# Designing a minibinder against a DJ-1 family protein

The target is a DJ-1 family protein from Bacteria candidate phyla.

Target sequence, possibly one domain of the protein: MRRILFILFALVLSAQTVDKGRILMVIAHHGFRDEELKIPKGLFVEAGYRVEIASTDTTPAEGMLGLKVKPDLLIGEAAESLYVALVLVGGVGAQSLFSDTTLHSLIGRFYEAGKPIGAICLAPVILGRAGILKGRKATVWPGAKEELIRLGARYLDREVVQDSTIITGAGPQAAELFGRKILQSLK

Starting minibinder: MTLSEKLYKAYLPVKKIIKDEKLVELMPEDFRKYYKLFKKAESQDDKFEYLDEIIFAYAEYQEELESQ

This is the structural model for those sequences.
């Protein structure tokens, strides 16, 4: 009786403590690209990761096609040590994050820790502004190609580009491959 | 202004305008054309493509107004 209860308790505790870690996803509070959040998040959750969403405001954020999401925390509240990866979502609203120095600092901490950093659509410009793309292969939404090059990146016209721990995607059509590449880098 | 700055500035007015068909009627022909396609689109990919075209059309319209 006591030995059986201890074994069952240990099995339940073990199952509850199996934790692949947390992935931090960053969205603009207005105008993030809906499928660039939904598709990678769905892949991460199905793979057994927890996902937390950060923005500049924790009131409900709204995507370009009307997806509403309440962020879990402010960007400035994120401690890099709690997450296994950082993922920046695009959309026209990602422009509002281009000069966010708090986000640039957070990117820098993930980069120095050697953790995967993903950015898709317009969001790779944020990585360039944070200074981590100099001399690195990357892609971006084609309308921002020249800005990415000015920021020192080696632009490649592909759906997804990986250079070391940095994964960039060109837009919503790349969202599934982008999410899968981030998962591969976590293995 | 960069293209991404122009598009972000256009996004917020466009979001308001496309919710009110009386406001859409006041927009340029290319805006109204893509609005009709956006409303008829059945796939998410087409909706996103047409929304992008509406935002481009509004950004151009505003630029032309400012140049005069």
């Amino acid at each position: 009786m006591r030995r059986i209860l201890f074994i069952l308790f240990a099995l339940v505790l073990s199952a509850q403590t199996v934790d692949k870690g947390r992935i931090l996803m960053v969205i603009a509070h207005h105008g993030f690209r809906d499928e660039e959040l939904k598709i990678p998040k769905g892949l991460f959750v199905e793979a057994g990761y927890r996902v937390e969403i950060a923005s500049t405001d924790t009131t409900p954020a709204e995507g370009m096609l009307g997806l509403k999401v309440k962020p879990d925390l402010l960007i400035g509240e994120a401690a890099e040590s709690l997450y296994v990866a950082l993922v920046l979502v695009g959309g026209v609203g990602a422009q509002s994050l281009f000069s966010d120095t708090t986000l640039h600092s957070l990117i820098g901490r993930f980069y120095e820790a050697g953790k995967p950093i993903g950015a898709i659509c317009l969001a790779p410009v944020i990585l360039g502004r944070a200074g981590i793309l100099k001399g690195r292969k990357a892609t971006v939404w084609p309308g921002a190609k020249e800005e990415l090059i000015r920021l020192g990146a080696r632009y490649l016209d592909r759906e997804v580009v990986q250079d070391s721990t940095i994964i960039t995607g060109a837009g919503p059509q790349a969202a599934e491959l982008f999410g899968r590449k981030i998962l591969q880098s976590l293995k | 202004m960069t293209l991404s700055e122009k598009l972000y500035k256009a996004y917020l007015p466009v979001k308001k305008i496309i919710k009110d068909e009386k406001l859409v009627e006041l927009m340029p022909e290319d805006f109204r054309k893509y609005y009709k396609l956006f409303k008829k689109a059945e796939s998410q990919d087409d909706k996103f493509e047409y929304l992008d075209e509406i935002i481009f059309a509004y950004a151009e319209y505003q630029e032309e107004l400012e140049s005069q």

All structures and outcomes here come from computation, and none has been measured by experiment.

## The aromatic residues of helices 1 and 4

Trial 1 applies Y8L/L26N/F48H/A57V to the starting design, the first incumbent. The variant's predicted grip on the target is far looser than before, and it has no reliable bound position. In the incumbent, Tyr8 of helix 1 lies against the target's Val92, Gly93, Gln95 and Ser96, while Phe48 of helix 4 covers the target's Arg33, Asp34, Glu35 and Leu65. Binder residues 26 and 57 make no lasting contact, so suspicion falls on the two aromatic positions, without distinguishing between them.

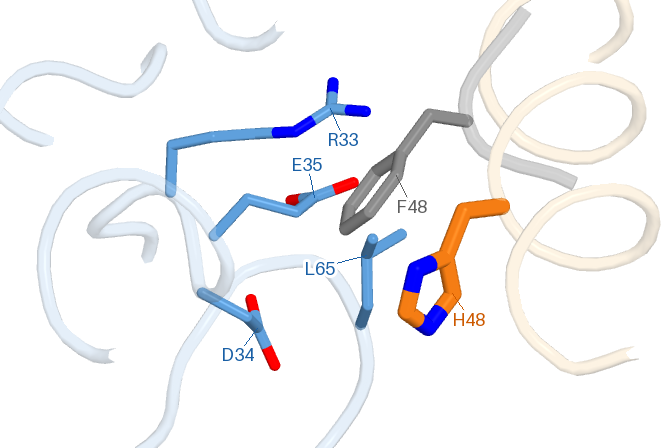
F48H beside target Arg33, Asp34, Glu35 and Leu65, with the old side chain gray, the new one orange and target residues blue. Dashes in these pictures mark polar contacts in a single prediction; the text goes by what most predictions agree on, which may be fewer bonds.

Trial 2 makes Y8F/F48S. Seemingly, its predicted affinity is far higher than the incumbent's. Phe8 keeps the contacts of Tyr8, suggesting that the ring matters more than the hydroxyl. Ser48 forms hydrogen bonds to the target's Arg33 and Glu35, and a small polar group plausibly suits this charged patch better than a phenyl ring. Histidine is polar too, but is bulkier and was tested in different company. Elsewhere in the binder, Gln44 gains contact with target Leu65, and Ser4 loses its hydrogen bond to target Gln95. Neither swap can be credited alone, and both carry forward in the new incumbent.

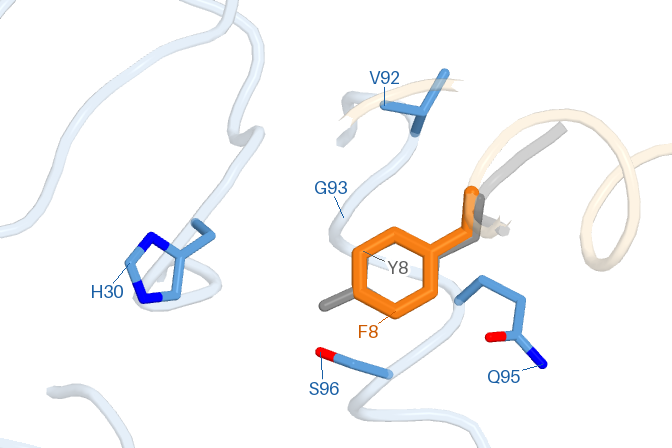
Y8F with target Val92, Gly93, Gln95 and Ser96.

## Along the face of helix 1

With F8L/Y11K in trial 3, modelled binding comes out much weaker than for the incumbent, with no dependable placement on the target. The binder's Tyr11 had rested against target Gly31, Met64 and Val92 and formed a hydrogen bond to the backbone of Gly63. Lysine brings a charge to this largely nonpolar site, while leucine removes the flat ring at position 8. Either could be costly.

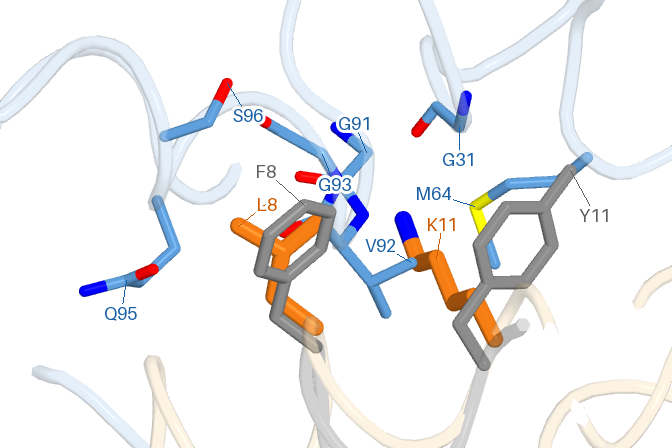
Y11K and F8L laid onto the earlier design's pose, near target Gly31, Met64, Val92 and Gln95.

In trial 4, L3K/S4D is predicted to weaken binding greatly, leaving the bound arrangement uncertain. The incumbent's Leu3 leans on target Trp141, and its Ser4 sits against target Phe98 and Leu122. Both swaps put charges beside hydrophobic groups, where shedding water is likely to go unrewarded.

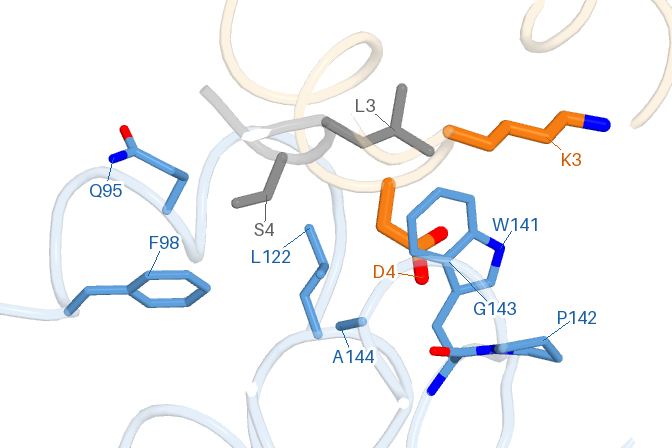
S4D and L3K laid onto the earlier design's pose, near target Phe98, Leu122 and Trp141.

Trial 5 introduces E5Q/K15E. The computed grip is far looser than before, and no convincing complex emerges. At binder position 5, which touches target Gln95, glutamine preserves the shape of glutamate. The harsher swap is at Lys15, whose salt bridge with target Glu62 would become a meeting of two negative charges. That reversal is the likelier cause, though it is not isolated.

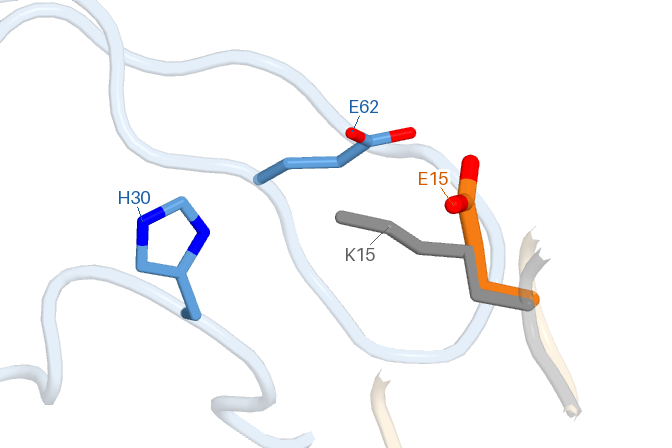
K15E laid onto the earlier design's pose, near target His30 and Glu62.

Trial 6 combines E5V/L7Y/F8E/F56Q. Its predicted affinity appears far below the incumbent's, again without a trustworthy bound position. The binder's Leu7 and Phe56 had both touched target Trp141; one becomes bulkier and the other polar. Glutamate also replaces the ring beside target Val92 and Gly93, and valine replaces the side chain that met target Gln95. So much changes that no single swap can be blamed.

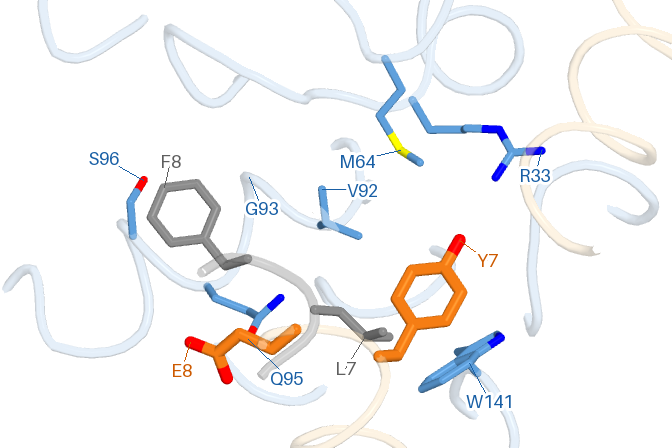
F8E and L7Y with target Val92, Gly93, Gln95 and Trp141.

With L3V/F8L in trial 7, binding is computed to be much weaker than for the incumbent. This variant still docks, so the loss can be examined. The binder's Val3 still reaches target Trp141, but Leu8 retains only Gln95, giving up Val92, Gly93 and Ser96. Binder residues 4 and 5 gain backbone hydrogen bonds to target Gln95 while losing their packing against Phe98 and Gln95, respectively.

Glycine has no side chain and leaves a surface that a flat ring can approach closely. Branched leucine seems to cover this stretch poorly, although the shorter Val3 may add to the loss.

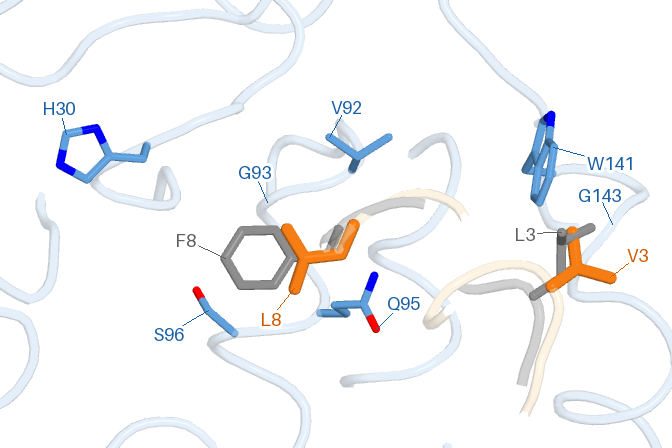
F8L and L3V with target Val92, Gly93, Gln95, Ser96 and Trp141.

In trial 8, T2V/E5P/F8L/K15Y is predicted to weaken binding severely, and the variant finds no reliable position. The binder's Thr2 only grazed target Glu147, so it probably matters least. The other swaps remove the ring at position 8, give up the salt bridge to target Glu62, and put proline, which constrains the backbone, at the position facing target Gln95.

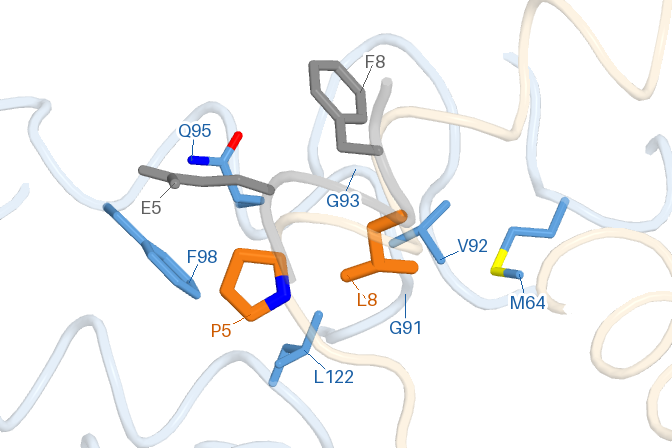
F8L and E5P laid onto the earlier design's pose, near target Val92, Gly93 and Gln95.

## Around the target's Gly63 and Met64

Trial 9 makes Y11F/I55V. The modelled grip is looser than before. The binder's Phe11 keeps the contacts with target Gly31, Met64 and Val92, but has no hydroxyl to bond to the Gly63 backbone. In helix 4, Val55 loses the faint contact that isoleucine had with target Met64. The binder's Ser4 gains hydrogen bonds to target Gln95 and Glu147, apparently without compensating. The missing hydroxyl is a reasonable explanation, but the smaller residue 55 may contribute.

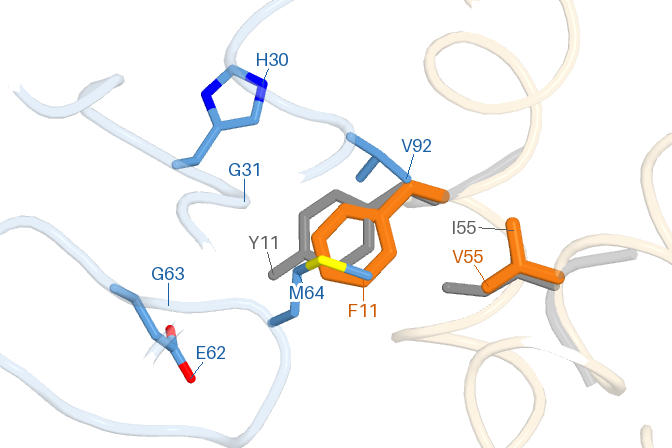
Y11F and I55V with target Gly31, Gly63, Met64 and Val92.

Trial 10 tests F8I/Y11Q. Seemingly, the computed affinity is far lower than the incumbent's, and the binder's placement is unresolved. Glutamine can form hydrogen bonds, but offers little of tyrosine's broad surface to target Met64 and Val92. Isoleucine likewise lacks the flat face that lay over target Gly93. As in trial 3, both rings go together, so their contributions cannot be separated.

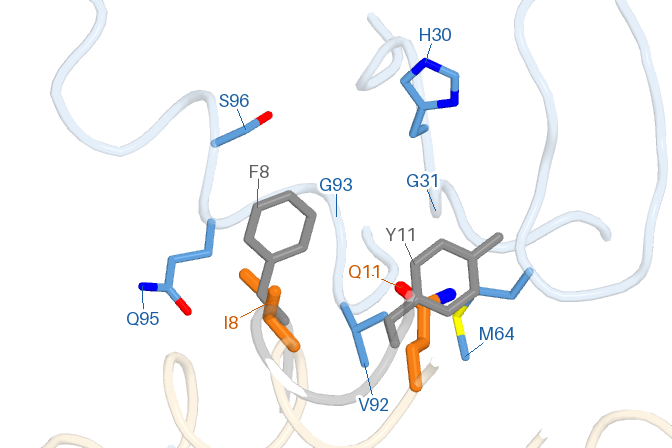
Y11Q and F8I with target Gly31, Met64, Val92 and Gly93.

With E5W/Y11F in trial 11, predicted binding comes out weaker than for the incumbent. The binder's Trp5 keeps contact with target Gln95 and adds a backbone hydrogen bond to it. Its neighbour Ser4 also bonds to Gln95, but leaves target Phe98. Phe11 again preserves the ring contacts and loses the bond to target Gly63. Two setbacks sharing Y11F strengthen the case for the hydroxyl, though each includes a second swap.

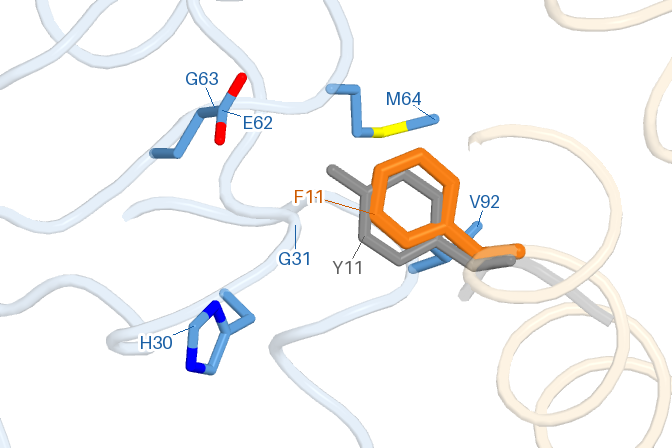
Y11F with target Gly31, Gly63, Met64 and Val92.

In trial 12, L3I/Y11D is predicted to weaken binding sharply, and no credible complex forms. Isoleucine keeps a hydrophobic group at the position facing target Trp141. Aspartate is the more drastic swap, placing a short, charged side chain where a ring covered target Met64 and Val92. The milder losses with Phe11 suggest that the ring provides much of this position's value.

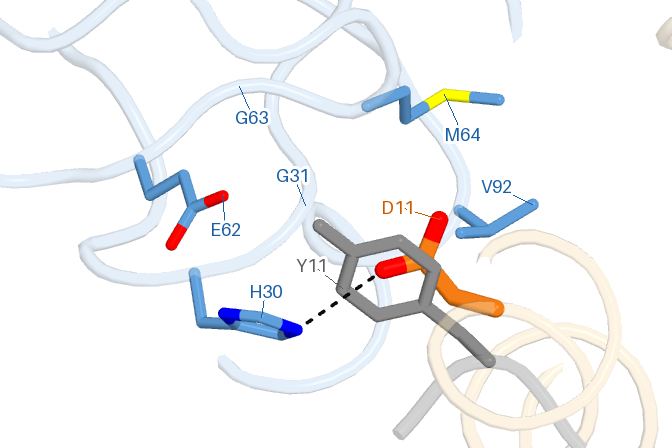
Y11D with target Gly31, Glu62, Gly63, Met64 and Val92.

## The contacts of helix 4

Trial 13 brings together F8I/K47M/D52E/F56V. The expected grip is far looser than before, with no well-defined docking. The binder's Lys47 only brushed target Leu65, but Asp52 formed a salt bridge with target Arg33 and Phe56 met target Trp141. Glutamate keeps the charge at a longer reach, and valine shortens the hydrophobic side chain. Since Phe8 is lost too, the trial says little about either helix 4 swap alone.

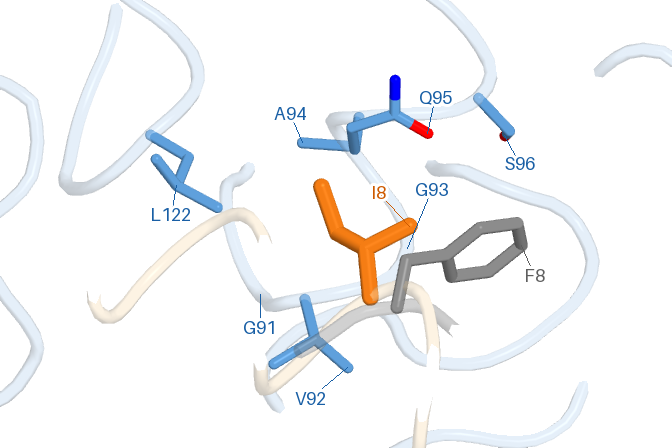
F8I laid onto the earlier design's pose, near target Val92, Gly93, Gln95 and Ser96.

Trial 14 makes R32K/D45A/E49K/I55Y. Its predicted affinity appears higher than the incumbent's. Where Ile55 scarcely reached target Met64, Tyr55 lies against both Met64 and Val92. The binder's Leu7 also gains target Val92, and Ser4 regains its hydrogen bond to Gln95. In exchange, the binder's Ser4, Tyr11 and Gln44 lose contact with target Phe98, Met64 and Leu65, respectively.

Fuller coverage of the hydrophobic patch by Tyr55 is the most direct explanation. Binder positions 32, 45 and 49 have no steady target contact before or after, but their swaps could act indirectly, for example by making the binder less negative. All four carry forward in the new incumbent.

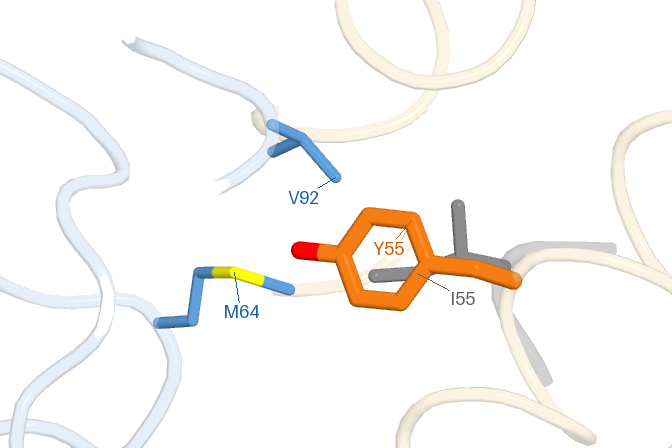
I55Y with target Met64 and Val92.

With F8V/Y55P in trial 15, modelled binding comes out much weaker than for the incumbent, and the binder cannot be placed reliably. Both swaps remove rings that touched target Val92. Valine is probably too short to span the target's stretch from Val92 to Ser96, and proline may distort helix 4 as well as uncovering target Met64.

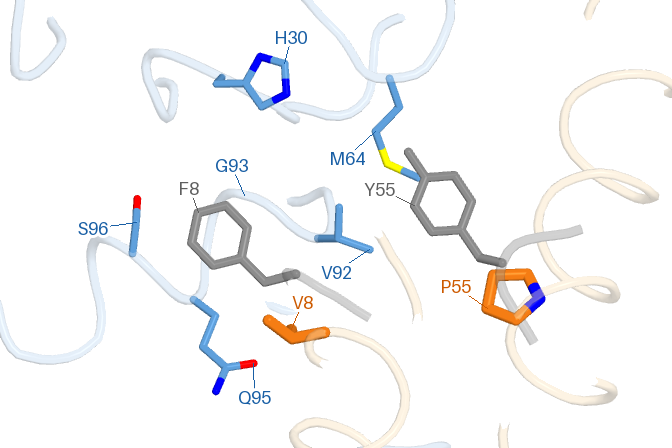
F8V and Y55P with target Met64, Val92, Gly93 and Gln95.

## What the target asks of a binder

The best design overall is the incumbent from trial 14. It carries Y8F/R32K/D45A/F48S/E49K/I55Y, has a confidently modelled interface, and is predicted to bind far more strongly than the starting design.

Final minibinder: MTLSEKLFKAYLPVKKIIKDEKLVELMPEDFKKYYKLFKKAESQADKSKYLDEIYFAYAEYQEELESQ

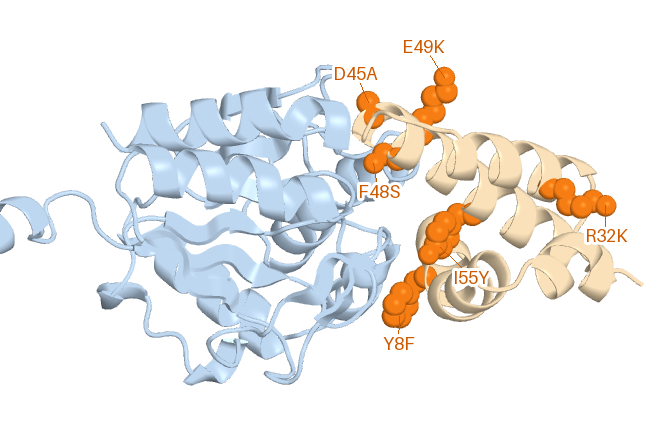
The whole final complex, with the target pale blue, the binder pale orange and side chains that differ from the start shown as orange spheres.

The predictions favor aromatic residues at binder positions 8, 11 and 55, gathered around the target's Val92. Phe8 covers the helical stretch through target Ser96, and every variant with a nonaromatic residue there fares far worse, though always alongside other swaps. Tyr55 covers target Met64. Tyrosine is preferred at position 11, where it finally contacts target His30, Gly31 and Val92; its earlier bond to Gly63 is not evident in the final model, so the hydroxyl's role remains uncertain.

Around this core, the favored design keeps hydrophobic Leu3, Leu7 and Phe56 against target Trp141, and Leu51 against target Met64 and Leu65. The binder's small Ser4 fits beside target Leu122, and both it and Glu5 meet target Gln95. The target's charged residues receive matching partners: Lys15 for Glu62, Asp52 for Arg33, and the small hydroxyl-bearing Ser48 for Arg33 and Glu35.

The predictions argue against removing the central rings, placing charges against hydrophobic patches, facing target Glu62 with an acid, or putting proline in the contact helices. Extra hydrogen bonds to target Gln95 appear in both improved and weakened variants, so they are a poor substitute for broad, close contact around Val92.